Client: The target is the DUF3293 domain-containing protein from Thioalkalivibrio, and these are the two starting sequences.
Target: MAPNSRGNGTPGDVPEAGAELARAYAATHYRIEPPGQAFVLRIGERDPGLEACLQAQSWRQASLLTAWNPRSRIVPEQENRERHARIKYELEQAGWACWPTIHRDPTGHWPDEPGYCVLGMGEADLDPWLIAFGQNAAVLIQPPSAPRLIWHPESRRPVSP
Starting binder: MRRRRLSLSVFEAILRSGPAGRRYLARRFGVDAAPESEEELRRIAERLLEYYRTGDPSPLREFLRRRRR

A model of the two together, with the target as the first chain:
């Protein structure tokens, strides 16, 4: 049994279509590039080097965000580059510091997505960014917990009749 | 003392996000905002930001009430 560790008990977790997407994210390698360093992170696997790097700069948490291919739909690369520049600009205007990231599917079934590790950003901060940029999920890094997915609010609440 | 840092442009993007954005704004700010133009969207976003920064919903609520006339 491969228990689904995507949710921390939020109502409305997406069990079917979300399960396939959650498996894809769990297989993703998240390369995070603070100045002069690089770490590769996976969902469910703590990275003590990254945790020490965050702690050395007095951060207790961070979140990984991308603006690439909104809603998991491939869009033209120029649009993706514009979205990537826009999320960085918006994060900076809102006062967030960021490290660049690359999110890579090692199987090659999904294209690489550049993104940002947003320092200090926690679960309570994420919904407006996921909504604003149309993204299915972000990755929360919050030691001592292992990295986990935080789903777009519309993916957490199934539509009731 | 700010906890959740958002900008004007993020509020504009939320307003452009269709039903997901509308549900978020209803839940977090207590308003049903469906802008009918880019000008109106920007004015609503400005008042959302003001509400977010100050905690005072009055300018946003008054703007939304008036535009229904």
Consultant: Structures and effects alike are computed, not measured: every effect reported here rests on how a structure prediction model scores the interface.

Client: Trial 1 makes the substitution G21L in the binder's second helix. What does G21 do, and what follows from the change?

Consultant: G21 only grazes target I131. The substitution is computed to be strongly unfavorable, so the parent sequence stays as it is. The model finds no docking it trusts, which leaves no new contacts to read. Leucine is far bulkier than glycine, and it may crowd a spot where the helix runs close to the target.

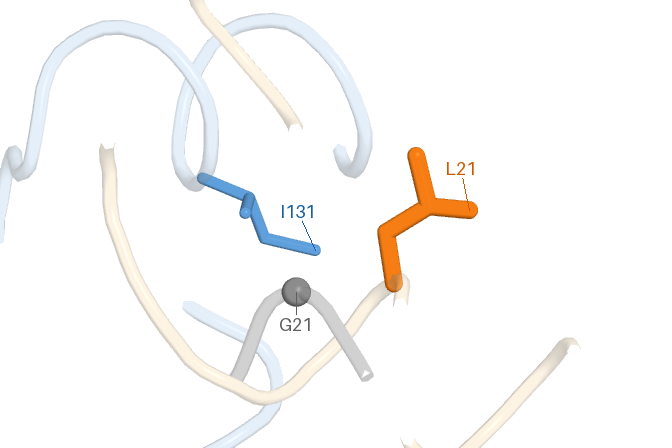
Close-up of G21L laid onto the earlier design's pose, with the old side chain gray, the new one orange and target I131 blue. Dashes in these pictures mark polar contacts in a single prediction; the text goes by what most predictions agree on, which may be fewer bonds.

Client: Trial 2 combines V10Y in the first helix with A20Q and R23K in the second. What do the old residues touch?

Consultant: V10 lies against target W129, A20 rests on target E154, and R23 forms a salt bridge with E154 while sitting near the like charge of target R157. The triple variant is expected to be a much weaker binder, and nothing is carried forward. Its docking is too uncertain to describe. Since the three substitutions come together, none can be singled out.

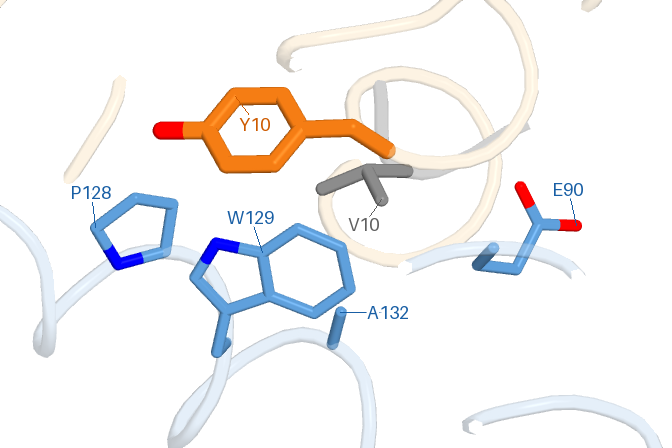
Close-up of V10Y laid onto the earlier design's pose, with target E90, P128, W129 and A132.

Client: Trial 3 changes position 10 alone, V10Q. Does a polar side chain do there what valine does against W129?

Consultant: It is computed to be strongly unfavorable, and the parent sequence keeps V10. Again the model settles on no docking. Here the effect belongs to one substitution: glutamine is polar, and it probably pays a cost for facing the nonpolar surface around target W129.

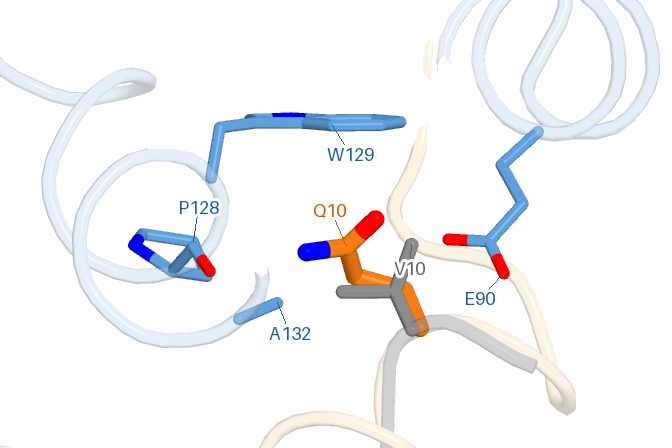
Close-up of V10Q beside target E90, P128, W129 and A132.

Client: Trial 4 brings R5L in the loop before the first helix, S17K in that helix, and A20R in the second. What is there to lose?

Consultant: R5 lies along target A94, and its backbone hydrogen-bonds to target W96. The S17 side chain hydrogen-bonds to the backbone of target I131, and A20 rests on E154. The prediction is neutral, so the parent sequence stands. L5 now has a backbone-to-backbone hydrogen bond with A94. K17 lies over I131 and A132 but near the like charge of target R83, and R20 still covers E154 but sits near target R71, also positive. Gains and losses may cancel, though the trial can't separate them.

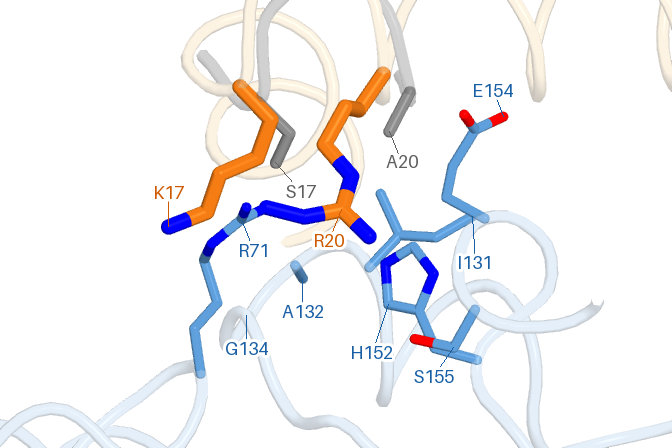
Close-up of A20R and S17K, with target R71, I131, A132, G134, H152, E154 and S155.

Client: Trial 5 returns to position 10 with V10I, a small step from valine's contact with W129. Does one extra carbon matter?

Consultant: The variant is expected to be a much stronger binder, so I10 enters the parent sequence. I10 reaches target E90, W129, A132 and F133, where V10 met W129 alone. The likely reason is that the longer aliphatic side chain covers more nonpolar surface.

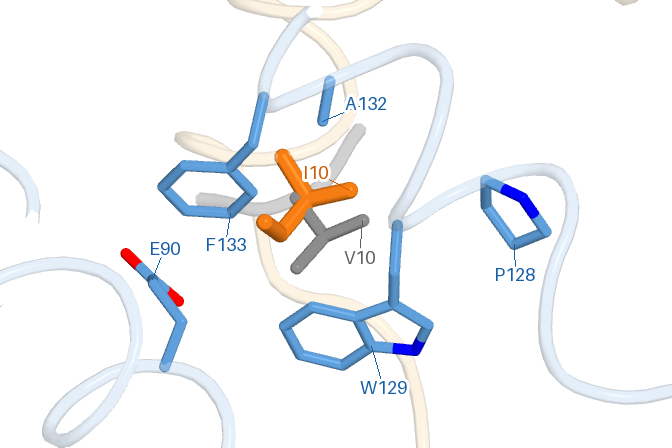
Close-up of V10I, with target E90, P128, W129, A132 and F133.

Client: Trial 6 goes the other way, trimming a side chain in the same helix: I14V. What does I14 hold?

Consultant: It sits against target P128, I131 and A132. The substitution is computed to be neither favorable nor unfavorable, and the parent sequence keeps I14. V14 still covers P128 and I131 but lets go of A132, while the backbone of R5 gains a hydrogen bond to W96. Valine is smaller but equally nonpolar, which may be why so little changes.

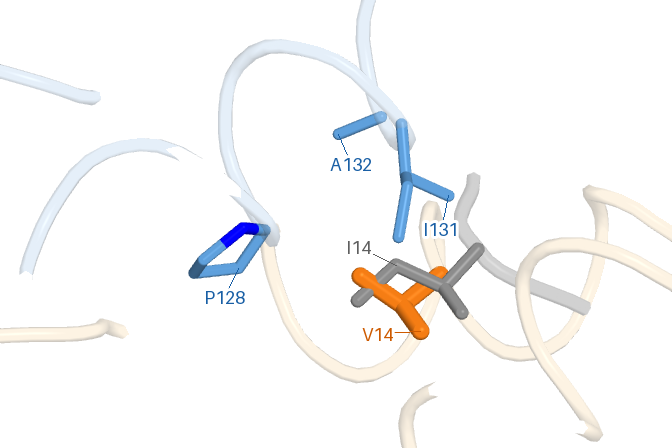
Close-up of I14V against target P128, I131 and A132.

Client: Trial 7 pairs R5G in the loop with I10Y in the first helix. What is at stake now?

Consultant: R5 has only a light touch on A94 in this parent sequence, while I10 has its broad contact with E90, W129, A132 and F133. The pair is expected to be a much weaker binder and is dropped. No reliable docking emerges. Tyrosine's bulky, partly polar ring may suit this nonpolar site poorly, but R5G changes at the same time, so the cause stays open.

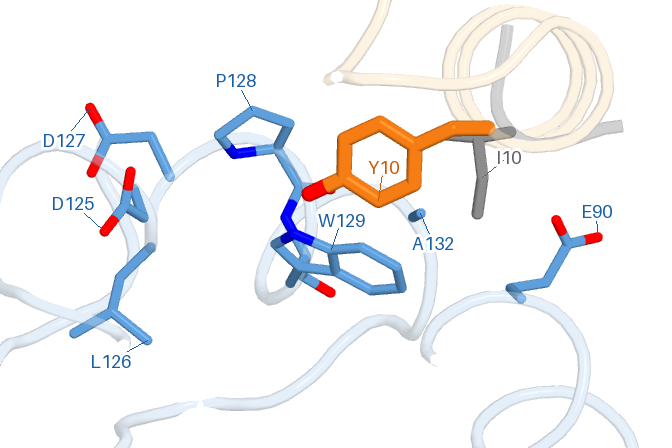
Close-up of I10Y, with target E90, D125, L126, D127, P128, W129 and A132.

Client: Trial 8 shrinks position 10 with I10A, and adds A20R in the second helix and R61F in the fourth. Do all three old residues touch the target?

Consultant: No. I10 has its four-residue contact and A20 rests on E154, but R61 has no lasting contact. The combination is computed to be strongly unfavorable, and the parent sequence is unchanged. The model offers no dependable docking. Alanine would leave much of the surface under I10 uncovered, a plausible contributor, but the trial doesn't isolate it.

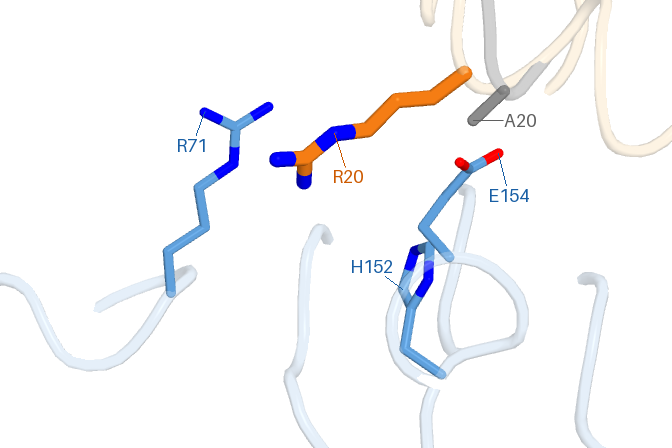
Close-up of A20R, with target R71, H152 and E154.

Client: Trial 9 is a single substitution in the second helix, Y24K. What does the tyrosine touch?

Consultant: Y24 lies against target D127, P128 and I131. Without it the design is expected to be a much weaker binder, so Y24 stays. The docking is unresolved once more. Lysine's positive charge might have suited D127, but it brings no aromatic ring to cover P128 and I131, and that loss probably outweighs any attraction.

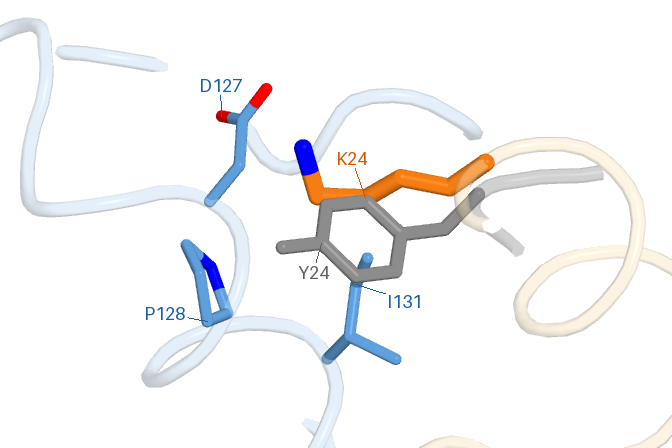
Close-up of Y24K, with target D127, P128 and I131.

Client: Trial 10 puts a charge in the loop: L6E. What is L6 facing?

Consultant: Target P128 and W129, both nonpolar. The substitution is computed to be strongly unfavorable, and L6 remains in the parent sequence. No trustworthy arrangement is found for E6. A negative charge is likely to be a poor match for that greasy surface.

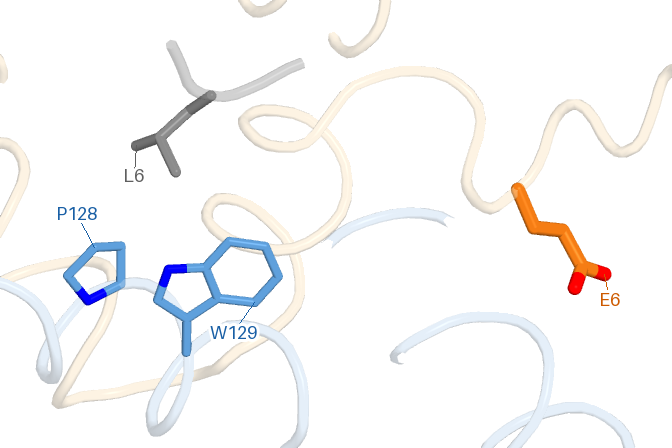
Close-up of L6E laid onto the earlier design's pose, with target P128 and W129.

Client: Trial 11 keeps the loop nonpolar with L6F, and adds Y24M and R27W in the second helix. What do those positions contribute?

Consultant: L6 covers P128 and W129, Y24 covers D127, P128 and I131, and R27 merely skims target P153. Together the substitutions are expected to make a much weaker binder, and none is kept. The model can't place the variant with confidence. All three new side chains are largely nonpolar, so polarity alone doesn't explain the drop, and shape may matter too. No single change can be blamed.

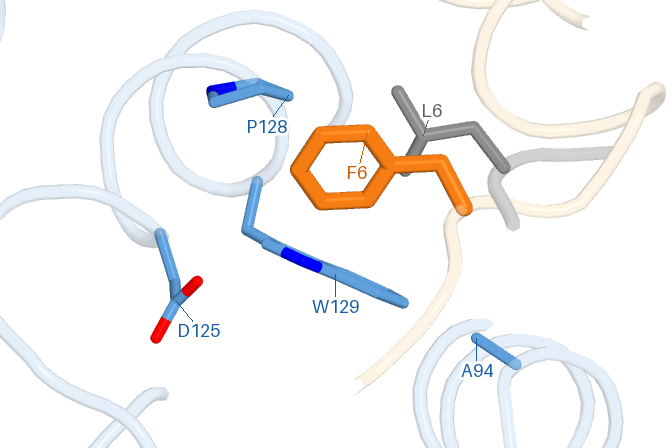
Close-up of L6F, with target A94, D125, P128 and W129.

Client: Trial 12 takes S7A in the loop together with I14F in the first helix. What do S7 and I14 do beforehand?

Consultant: S7 hydrogen-bonds to target E90, and I14 lies against P128, I131 and A132. The pair is computed to be strongly unfavorable, so the parent sequence keeps both residues. This time a docking is predicted, but a different one: A7 ends up against I131, and F14 meets only P128. Alanine can't replace the side-chain hydrogen bond to E90, and phenylalanine may be too large for the old arrangement. Which matters more is unknown.

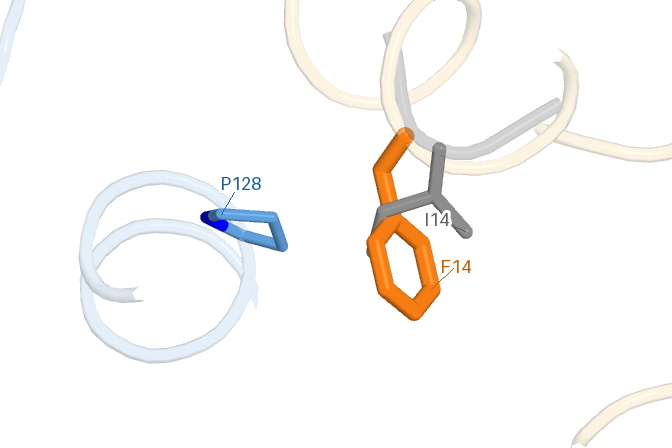
Close-up of I14F with the old binder laid onto the new pose, and target P128.

Client: Trial 13 alters charge in the second helix with A20D and R23A. What do the two residues do before the change?

Consultant: Both meet target E154, A20 by simple contact and R23 by contact plus a salt bridge. The double variant is expected to be a weaker binder, and it is set aside. D20 forms a salt bridge with R71 and touches H152 and E154; A23 scarcely reaches E154, though R27 picks up a salt bridge there. One plausible cost is that D20 brings a negative charge up to the negative E154, but R23A may contribute as well.

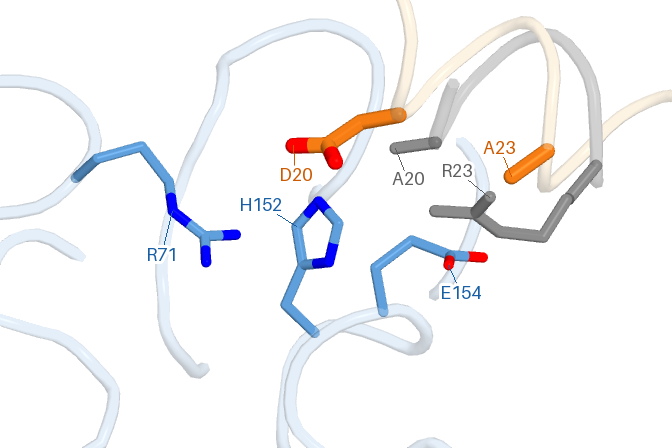
Close-up of A20D and R23A, with target R71, H152 and E154.

Client: Trial 14 has S9D and A13Y in the first helix and R27H in the second. What are the old contacts?

Consultant: S9 hydrogen-bonds to E90, A13 rests on A132, and R27 skims P153. The trio is computed to be unfavorable, and the parent sequence holds. That happens despite added contacts: Y13 hydrogen-bonds to target R86 and covers R86, E90 and A132, and R5 meets W96 through both contact and a backbone hydrogen bond. H27 loses touch with the target. D9 sits against E90, and these like charges may offset the gains, though the trial can't prove it.

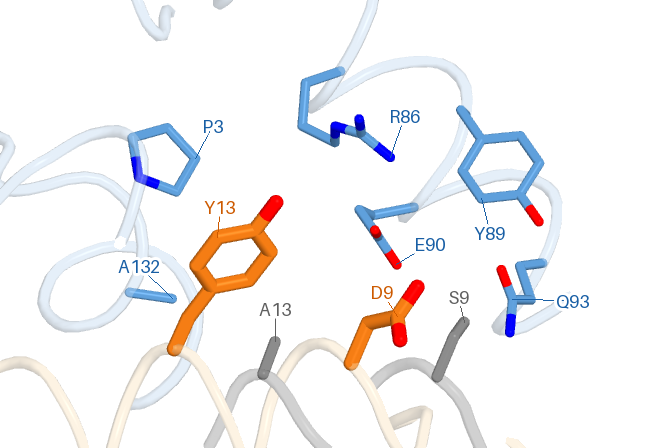
Close-up of A13Y and S9D, with target P3, R86, Y89, E90, Q93 and A132.

Client: Trial 15 isolates position 17 with S17F. Can an aromatic ring stand in for serine's hydrogen bond to the backbone of I131?

Consultant: It is expected to be a much weaker binder, and S17 stays. The docking can't be pinned down. Phenylalanine can't make that side-chain hydrogen bond, and its rigid bulk may not fit. The lysine of trial 4 is also long, but it is flexible.

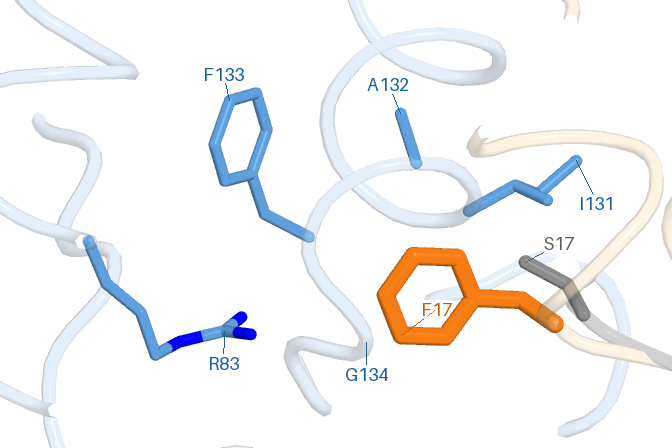
Close-up of S17F laid onto the earlier design's pose, with target R83, I131, A132, F133 and G134.

Client: Trial 16 makes two mild loop substitutions, R4K and S7T. What do R4 and S7 offer?

Consultant: R4 shares a backbone-to-backbone hydrogen bond with A94, and S7 hydrogen-bonds to E90. The pair is computed to be favorable, so K4 and T7 both join the parent sequence. K4 loses its contact, but T7 keeps the bond to E90 and also covers target Q93 and A94, while the backbone of R5 bonds to W96. Threonine's extra methyl group is a likely help, although the two substitutions are not tested apart.

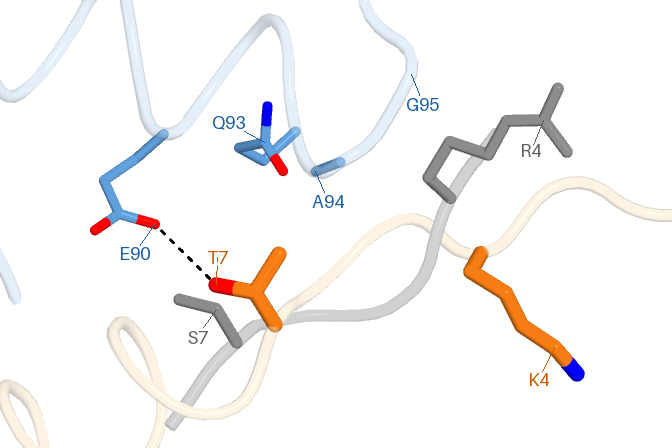
Close-up of R4K and S7T, with target E90, Q93, A94 and G95.

Client: Trial 17 trims two leucines, L41V in the third helix and L64A in the fourth. Are they at the interface?

Consultant: Neither has a lasting target contact, before or after. The variant is expected to bind about as well as the parent sequence, which therefore stays put. R2 gains a salt bridge with target D125, with no visible benefit overall. Distance from the target fits the flat result.

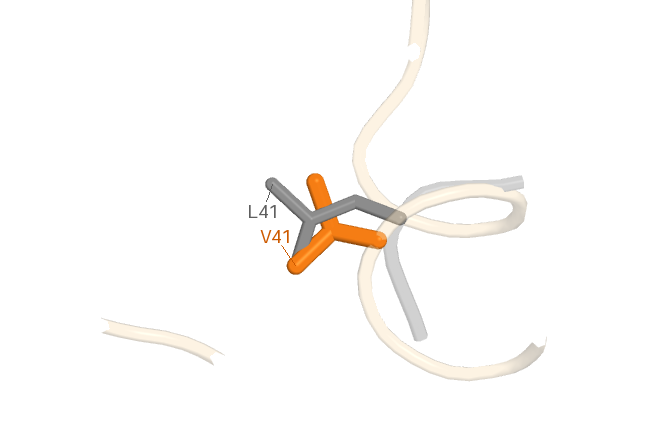
Close-up of L41V, where no target residue is close enough to be drawn.

Client: Trial 18 joins S9G and I14V in the first helix with R67A in the fourth. What do these residues touch in the current parent sequence?

Consultant: S9 now makes only faint contact with R86 and E90, I14 covers P128 and I131, and R67 touches nothing lasting. The trio is expected to be a stronger binder, so G9, V14 and A67 are all carried forward. Yet the contacts at these positions are the same as before, so they don't explain the gain. I14V alone was neutral in trial 6, and the credit can't be divided.

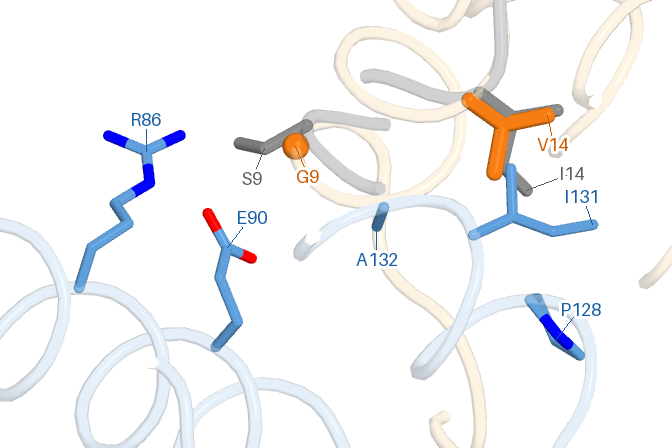
Close-up of I14V and S9G, with target R86, E90, P128, I131 and A132.

Client: Trial 19 tests position 17 again, with the small S17A. Does losing only the hydroxyl matter?

Consultant: It is computed to be strongly unfavorable, and S17 is retained. A17 touches I131 but no longer hydrogen-bonds to its backbone. V14 gains A132, while R5 loses its backbone bond to W96 and L6 loses W129. The missing hydrogen bond is a likely factor, but K17 in trial 4 lacked it too without a net drop, so it may not be the whole story.

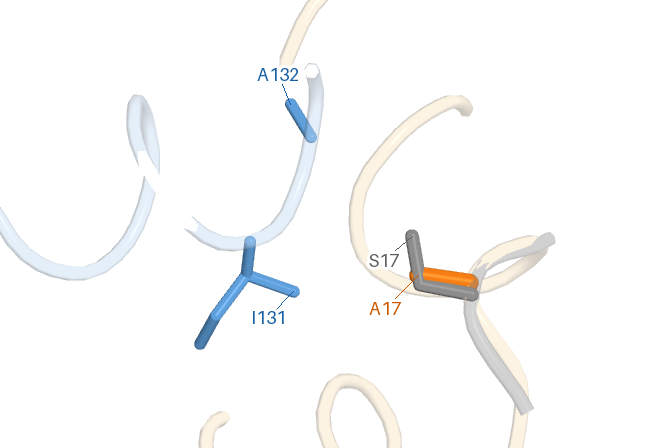
Close-up of S17A, with target I131 and A132.

Client: Which design is the best overall, then?

Consultant: The parent sequence left by trial 18, carrying R4K, S7T, S9G, V10I, I14V and R67A. It is expected to be a much stronger binder than the starting design.
Final binder: MRRKRLTLGIFEAVLRSGPAGRRYLARRFGVDAAPESEEELRRIAERLLEYYRTGDPSPLREFLRRARR

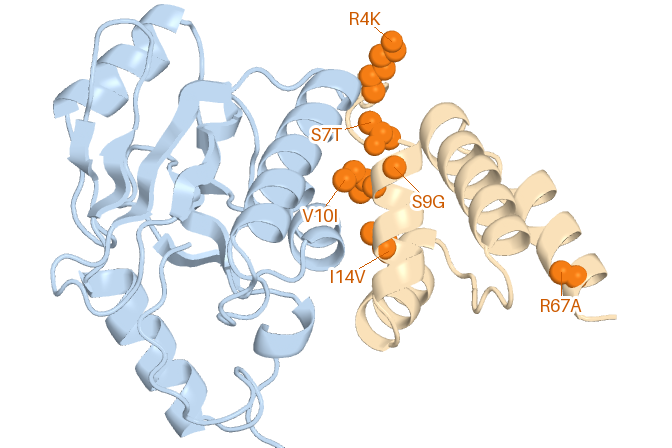
The whole final complex, target pale blue and binder pale orange, with the side chains that differ from the start as orange spheres.

Client: What does this target want from a binder?

Consultant: The predictions favor a nonpolar core on target P128, W129, I131 and A132, with polar contacts around it. Position 10 matters most clearly: isoleucine is favored over valine, and glutamine is disfavored. Tyrosine and alanine also fail there, but only in company. L6 should stay nonpolar, since glutamate fails alone; phenylalanine is doubtful, tested only in a mixture. Position 14 accepts isoleucine or valine, and Y24 should keep its ring, as lysine fails alone.

Around that core, position 7 wants a small side chain that can hydrogen-bond to E90, with threonine looking better than serine, though R4K came with it. S17 is best kept: alanine and phenylalanine both fail alone, and lysine is tolerated only in a mixed trial. A small residue at position 13 and R23 facing E154 look sensible, but their replacements were never tested alone. Avoid bulk at G21, charge against the nonpolar core and, more tentatively, new negative charge near E90 or E154.